# Side-Chain Replacements in a Minibinder for a RovC-like Domain

The target was the T6SS transcription factor RovC-like DNA binding domain-containing protein from Alphaproteobacteria, or possibly one domain of it.

Target sequence: MPQPDFLDAPPDGDALTDYDRAHLKLYIRLLDAEAAGASWERAAAVLFDLDPLCEPERARRVYDAHLARAHWMTHTGYRHLLD

Starting binder sequence: SLEKRMEEKRIKLLTFVTEFLYYNEMSDEERENFYNDLFAFGKREVADSGEKMKKLKKYMGQFKKVMNSDDYEPDEQKSKLRDILKEIIEVIAN

Predicted starting complex, target first:
């Protein structure tokens, strides 16, 4: 699977960003994987094409940052999508 | 648990809103599936409130009427559907 164009962390803040708009499917896949009980290692490998054996600190950091933003999307950001 | 159920509801809400962004690229079948899936989800989530169920059915009816209308340009139709979707989402979320 081609690696998505991603930053190590999404831009933060209270507003929806162009990065968020471009990564909505990634956010949903992260949330679905978490709900299904997938490990962070598997999610990082499948969704970001990062090898958790080769670069575990970066893979965990990328995973954690995107998952945190995905949760913000479910609480707040989704309403902004309809503006 | 209540916590997990609320999270599952929030994920579904994000999913429906995200799918709606591509409404104009959907086939007729995909639009019908979107409508049916949204209605089924909404009914399940508001099943315990007759007041919310009435509001949901009203807005879903308005959505269907606009969806099937030949009176609108595609961007105008999507804009009207977006406004109705906002109301549907608020009934389900609250």

All structures were predicted, and every binding outcome was computed from their interfaces rather than measured.

## 1. Isoleucine 11 to glycine

Once isoleucine 11 was changed to glycine, the predicted interaction weakened relative to the current lead, at this point the starting binder. Ile11, in the binder's first helix, had rested against the target's Leu31, whereas glycine only grazed the target's Thr74. Removing the side chain probably cost a hydrophobic contact, and the replacement was dropped.

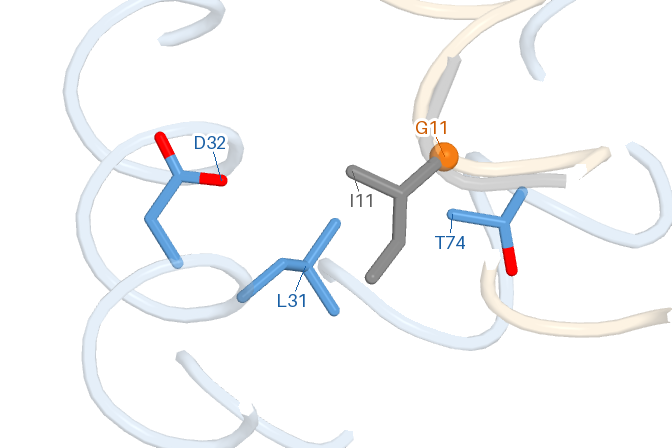
Isoleucine 11 to glycine near the target's Leu31, Asp32 and Thr74, with the old side chain gray, the new one orange and target residues blue. Only one of the repeated predictions is pictured each time, with dashes for its possible hydrogen bonds; a bond that most other predictions lack is treated as absent in the text.

## 2. Isoleucine 11 to threonine

In the computational screen, isoleucine 11 to threonine was predicted to leave binding unchanged. Threonine, branched like isoleucine, preserved the contact with the target's Leu31, suggesting that a modest side chain sufficed. The current lead kept Ile11.

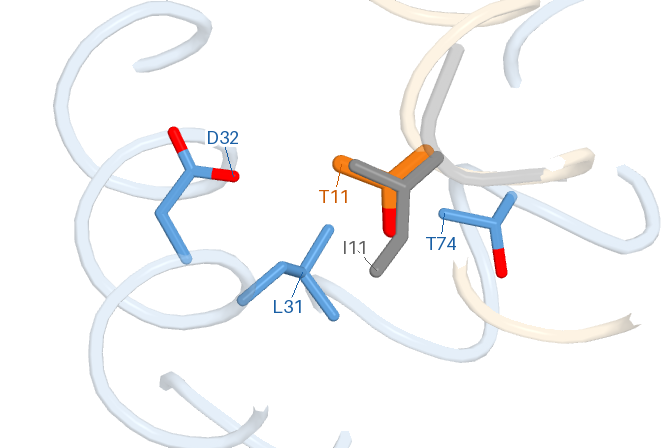
Isoleucine 11 to threonine, with the target's Leu31, Asp32 and Thr74.

## 3. Serine 79 to aspartate

The serine 79 to aspartate candidate was expected to bind about as well as the current lead. Neither side chain, in the binder's fourth helix, touched the target consistently. A contact appeared between the binder's Leu21 and the target's Leu81 without evident benefit, and Ser79 stayed.

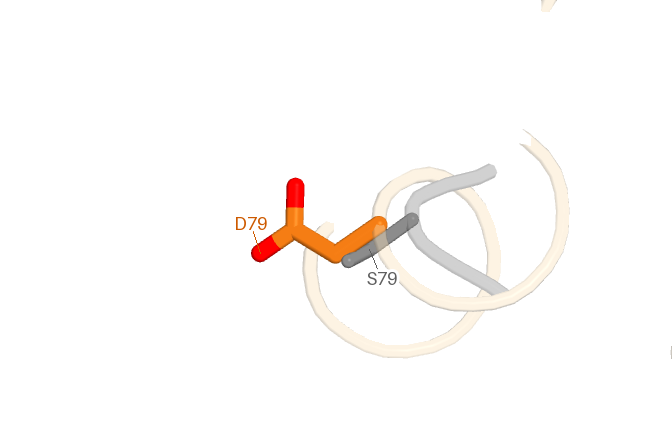
Serine 79 to aspartate, with no target residue close enough to draw.

## 4. Lysine 86 to methionine

After the replacement of lysine 86 with methionine, the binder was expected to bind more loosely. Both residues lay against the target's Leu82 from the fourth helix, and the binder's Leu21 again reached the target's Leu81, so the contacts did not explain the decline. Losing a positive charge near the target's Asp83 may have mattered. Lys86 was retained.

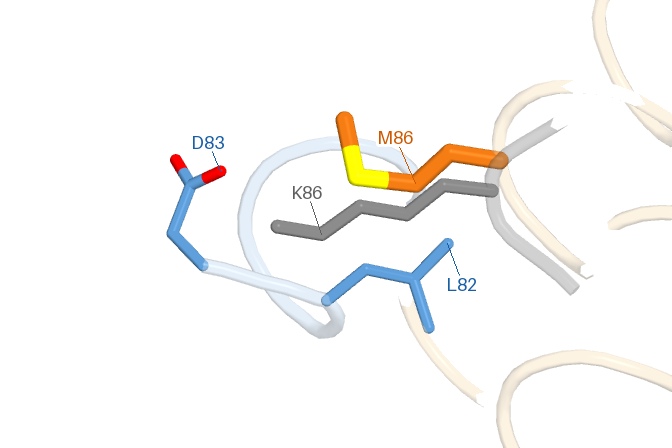
Lysine 86 to methionine, with the target's Leu82 and Asp83.

## 5. Leucine 13 to phenylalanine

With leucine 13 changed to phenylalanine, the modelled interaction remained about as strong. The ring met the target's Tyr78 from the first helix, as leucine had, while the binder's Ile89 lost contact with that tyrosine. The extra bulk brought no apparent advantage and was not adopted.

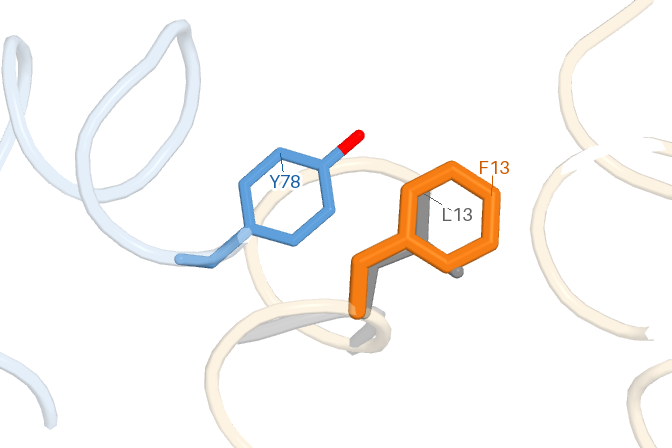
Leucine 13 to phenylalanine, with the target's Tyr78.

## 6. Arginine 10 to lysine

Arginine 10 to lysine was predicted to make little difference to binding. From the first helix, arginine had leaned on the target's Thr74 and His75 and hydrogen-bonded to the histidine. Lysine, also long and positive, kept both interactions with His75 but lost Thr74. The current lead retained Arg10.

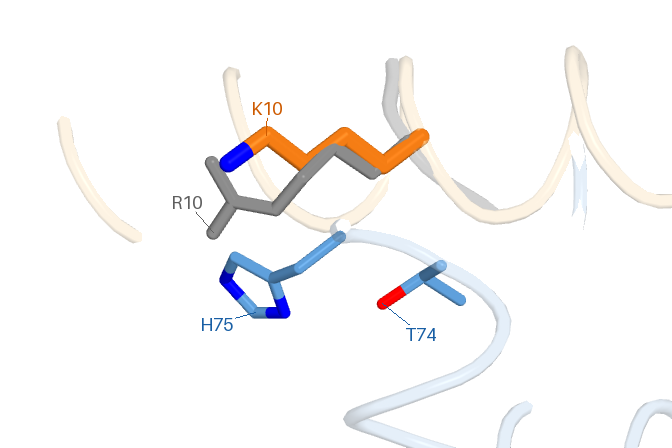
Arginine 10 to lysine, with the target's Thr74 and His75.

## 7. Leucine 14 to phenylalanine

The leucine 14 to phenylalanine candidate was predicted to bind more avidly than the current lead. Leu14, in the first helix, had touched the target's Ile28, Met73, Thr74 and Tyr78. Phenylalanine kept these partners and added the target's Leu24, Tyr27, Leu31 and Leu81, while the binder's Leu21 also met Leu81. The ring apparently filled a largely hydrophobic pocket more completely. This candidate became the current lead.

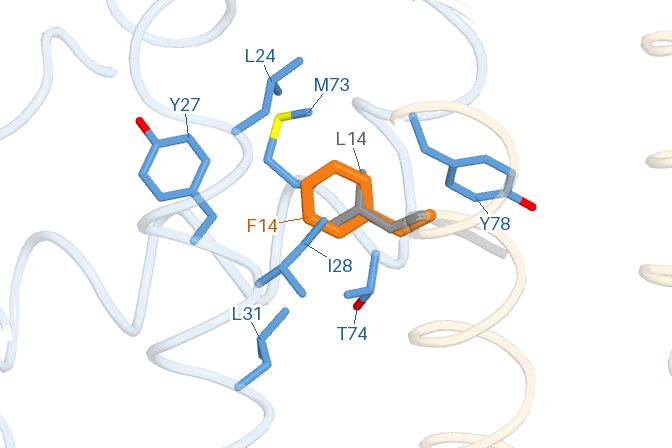
Leucine 14 to phenylalanine among the target's Leu24, Tyr27, Ile28, Leu31, Met73, Thr74 and Tyr78.

## 8. Isoleucine 89 to serine

After isoleucine 89 became serine, the binder was expected to bind more tightly. Isoleucine, in the fourth helix, had pressed against the target's Tyr78, while serine only brushed Tyr78 and Leu82. Elsewhere, the binder's Thr15 reached the target's Ile28, and the binder's Lys86 formed a salt bridge with the target's Asp83. A smaller residue may have let the helices settle more favorably against the target. The new current lead carried Phe14 and Ser89.

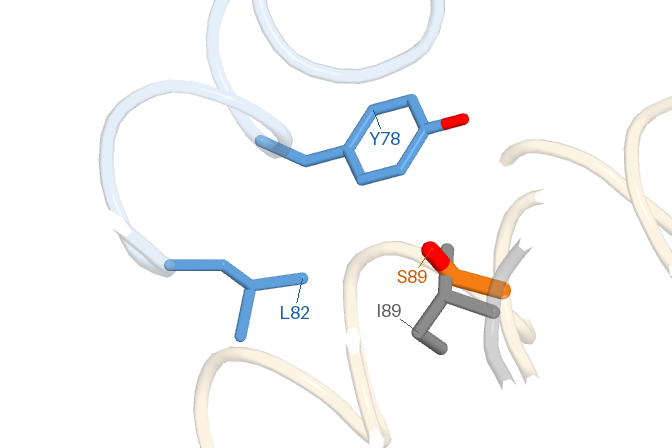
Isoleucine 89 to serine, with the target's Tyr78 and Leu82.

## 9. Phenylalanine 14 to arginine

Once phenylalanine 14 gave way to arginine, the predicted interaction weakened sharply. The binder could no longer be placed reliably on the target, so arginine's contacts were unknown. Burying a charge in the hydrophobic pocket that the ring had occupied was presumably too costly. Phe14 stayed.

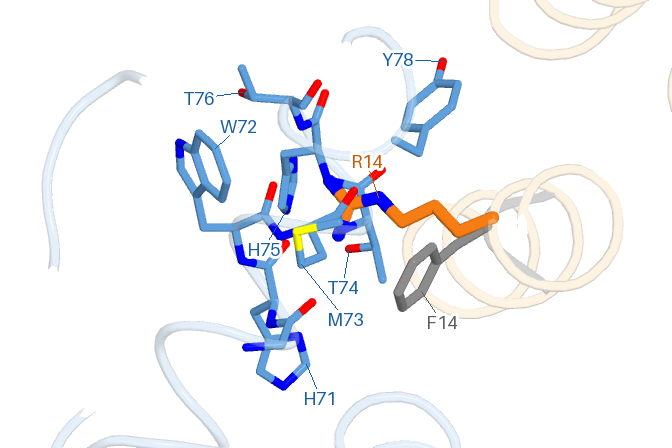
Phenylalanine 14 to arginine, laid onto the earlier design's pose, with target residues including His71, Met73, Thr74, His75 and Tyr78.

## 10. Arginine 82 to tyrosine

In the screen, arginine 82 to tyrosine was predicted to weaken binding greatly. Both side chains, in the fourth helix, contacted the target's Leu82. However, the binder's Leu13 and Thr15 lost the target's Tyr78 and Ile28, respectively, while the binder's Val17 gained Tyr78. The rigid ring may have shifted the binder's seating, though these changes did not clearly account for so large a decline. The candidate was discarded.

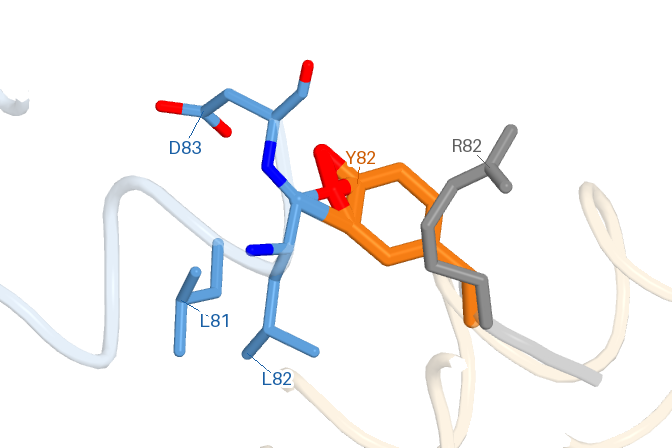
Arginine 82 to tyrosine, with the target's Leu81, Leu82 and Asp83.

## 11. Glutamate 7 to tryptophan

The glutamate 7 to tryptophan candidate was predicted to bind less avidly than the current lead. Glu7, early in the first helix, had sat near the target's similarly charged Glu34. Tryptophan removed that pairing and contacted the target's Glu34, Ala35 and His71, but the binder's Arg10 lost its hydrogen bond to the target's His75. That disruption may have outweighed the added surface, and Glu7 was kept.

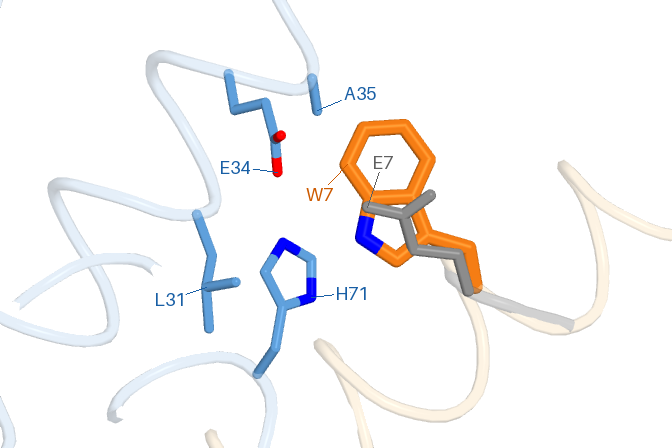
Glutamate 7 to tryptophan, with the target's Leu31, Glu34, Ala35 and His71.

## 12. Leucine 13 to valine

After leucine 13 was replaced with valine, the binder was expected to bind as before. Valine still reached the target's Tyr78, as leucine and phenylalanine had, so this position seemed to accept hydrophobic residues of varied size. Leu13 remained.

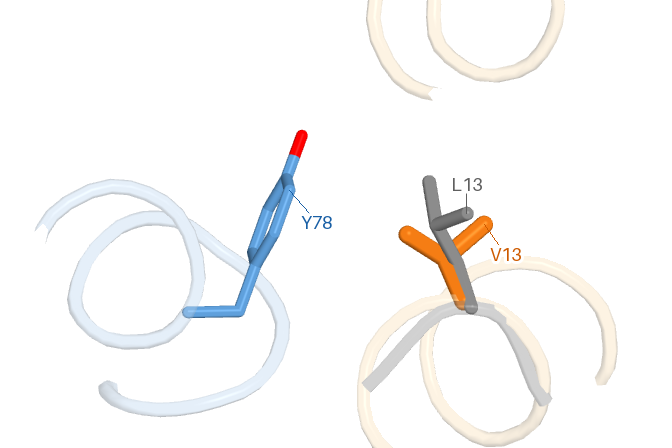
Leucine 13 to valine, with the target's Tyr78.

## 13. Serine 89 to alanine

Once serine 89 became alanine, the computed interaction persisted essentially unaltered. Alanine skimmed the target's Tyr78 and Leu82 just as serine had. This suggested that the earlier gain came from small size rather than from serine's hydroxyl. The current lead kept Ser89.

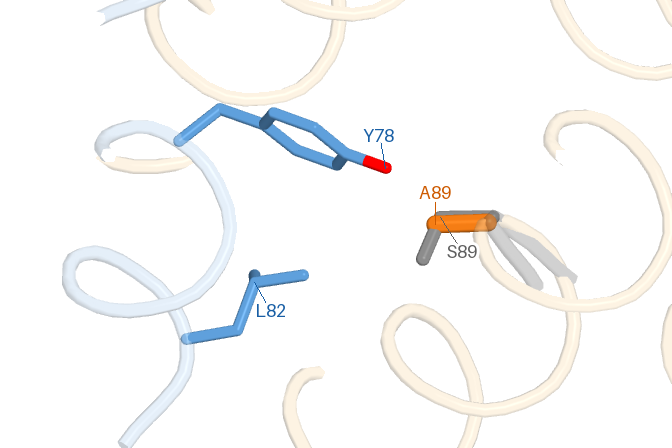
Serine 89 to alanine, with the target's Tyr78 and Leu82.

## 14. Phenylalanine 14 to tyrosine

The screen predicted that phenylalanine 14 to tyrosine would leave binding about the same. Tyrosine kept the ring's contacts in the target's pocket, except with Leu81, and hydrogen-bonded to the backbone of the target's Leu24. That bond may have offset the cost of burying a hydroxyl. Either uncharged ring appeared to fit, and Phe14 was retained.

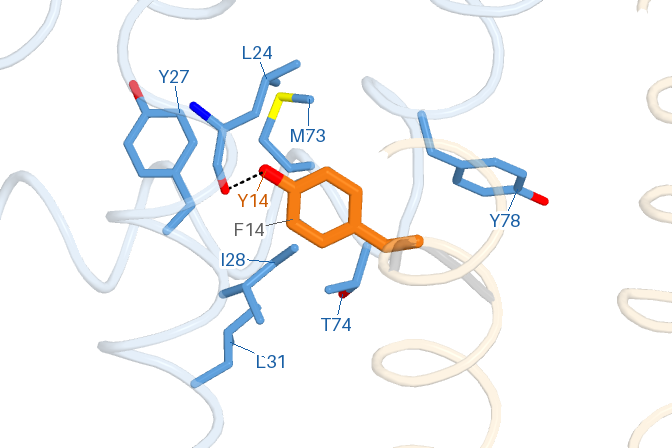
Phenylalanine 14 to tyrosine among the target's Leu24, Tyr27, Ile28, Leu31, Met73, Thr74 and Tyr78.

## 15. Leucine 21 to aspartate

The leucine 21 to aspartate candidate was expected to bind less well than the current lead. Leucine, in the first helix, had covered the target's Leu81, whereas aspartate made only glancing contact with the target's Leu24. The binder's Phe14 also lost Leu81. A short, charged side chain probably suited this oily patch poorly, and the replacement was dropped.

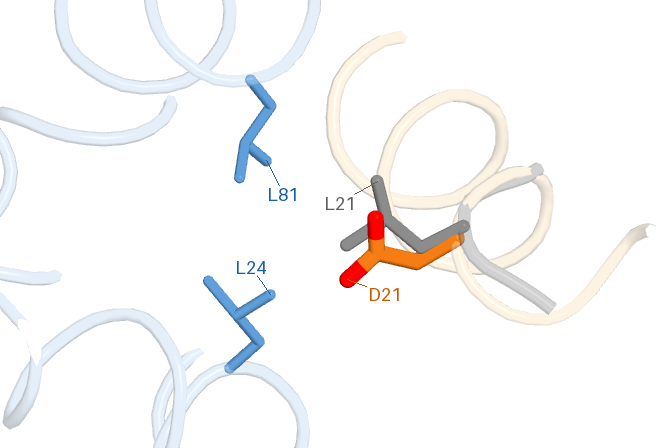
Leucine 21 to aspartate, with the target's Leu24 and Leu81.

## 16. Threonine 15 to phenylalanine

After threonine 15 was exchanged for phenylalanine, predicted binding loosened. Threonine, in the first helix, had touched the target's Ile28, and the ring extended this to Leu31 and Asp32. The wider contact did not explain the decline, although crowding the charged Asp32 with a nonpolar ring may have been unfavorable. Thr15 stayed.

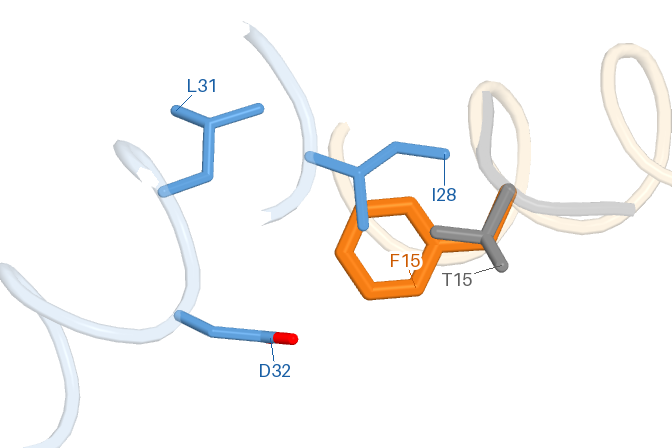
Threonine 15 to phenylalanine, with the target's Ile28, Leu31 and Asp32.

## 17. Arginine 10 to lysine

Once arginine 10 to lysine was introduced alongside Phe14 and Ser89, the predicted interaction weakened. Lysine preserved the contacts with the target's Thr74 and His75, including the hydrogen bond. The binder's Glu7 traded its proximity to the target's Glu34 for a hydrogen bond to His71, while the binder's Leu13 lost the target's Tyr78. These mixed changes offered no clear explanation. The same replacement had been neutral in the starting binder, so its effect seemed to depend on context. Arg10 was kept.

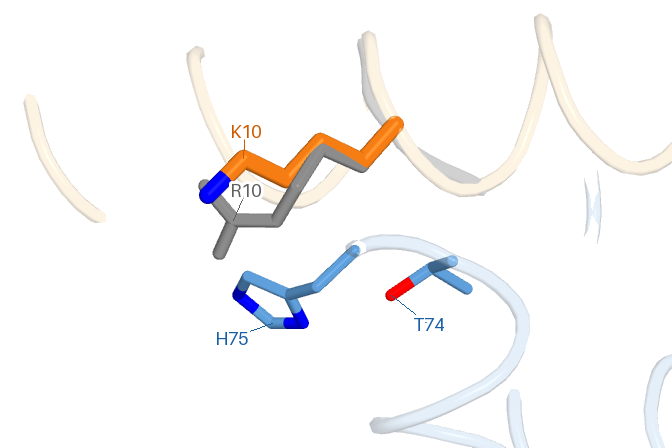
Arginine 10 to lysine, with the target's Thr74 and His75.

## 18. Glutamate 3 to lysine

In the screen, glutamate 3 to lysine was predicted to have no appreciable effect on binding. Neither residue, near the start of the first helix, made lasting contact with the target, which probably explained why reversing the charge mattered so little. It was not carried forward.

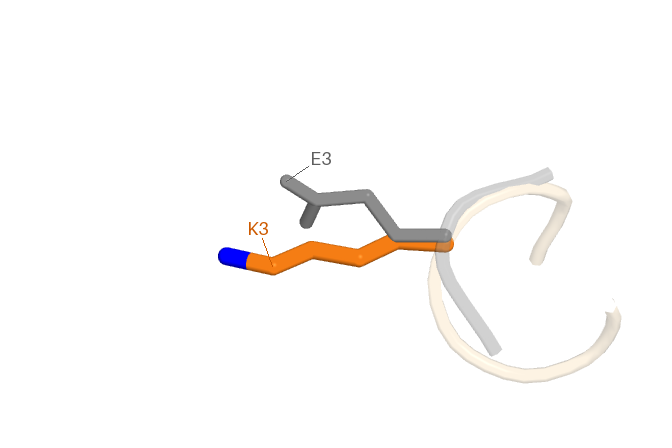
Glutamate 3 to lysine, with no target residue close enough to draw.

## The resulting design

The best design overall was candidate 8, combining leucine 14 to phenylalanine with isoleucine 89 to serine. Its interface was modelled with confidence, and it was predicted to bind far better than the starting binder.

Final binder sequence: SLEKRMEEKRIKLFTFVTEFLYYNEMSDEERENFYNDLFAFGKREVADSGEKMKKLKKYMGQFKKVMNSDDYEPDEQKSKLRDILKEISEVIAN

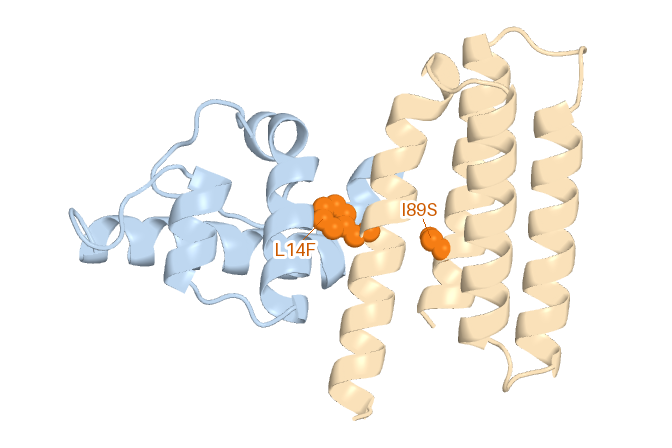
The whole final complex, with the target pale blue, the binder pale orange and the side chains that differ from the start as orange spheres.

## What the predictions favored

The predictions favored an uncharged aromatic ring, phenylalanine or tyrosine, at binder position 14, in the pocket lined by the target's Leu24, Tyr27, Ile28, Leu31, Met73, Thr74 and Tyr78. Around it, they supported isoleucine or threonine at position 11, a hydrophobic residue at 13, leucine at 21 and the modest threonine at 15. The binder's Val17, Thr18 and Tyr22 extended this face but were never varied.

On the fourth helix, small serine or alanine was preferred at position 89. The binder's Arg82, Leu85 and Lys86 gathered around the target's Leu82, with salt bridges from Lys86 to the target's Asp83 and from the binder's untested Glu90 to the target's Arg79. Arginine was the safer choice at position 10, facing the target's His75, while binder positions 3 and 79 tolerated changes in charge.

The replacements to avoid, by these predictions, were above all arginine at 14 and tyrosine at 82, followed by glycine at 11, aspartate at 21, methionine at 86 and the bulky rings tried at 7 and 15. Added bulk was favored in the hydrophobic pocket, but brought no predicted gain at its edges.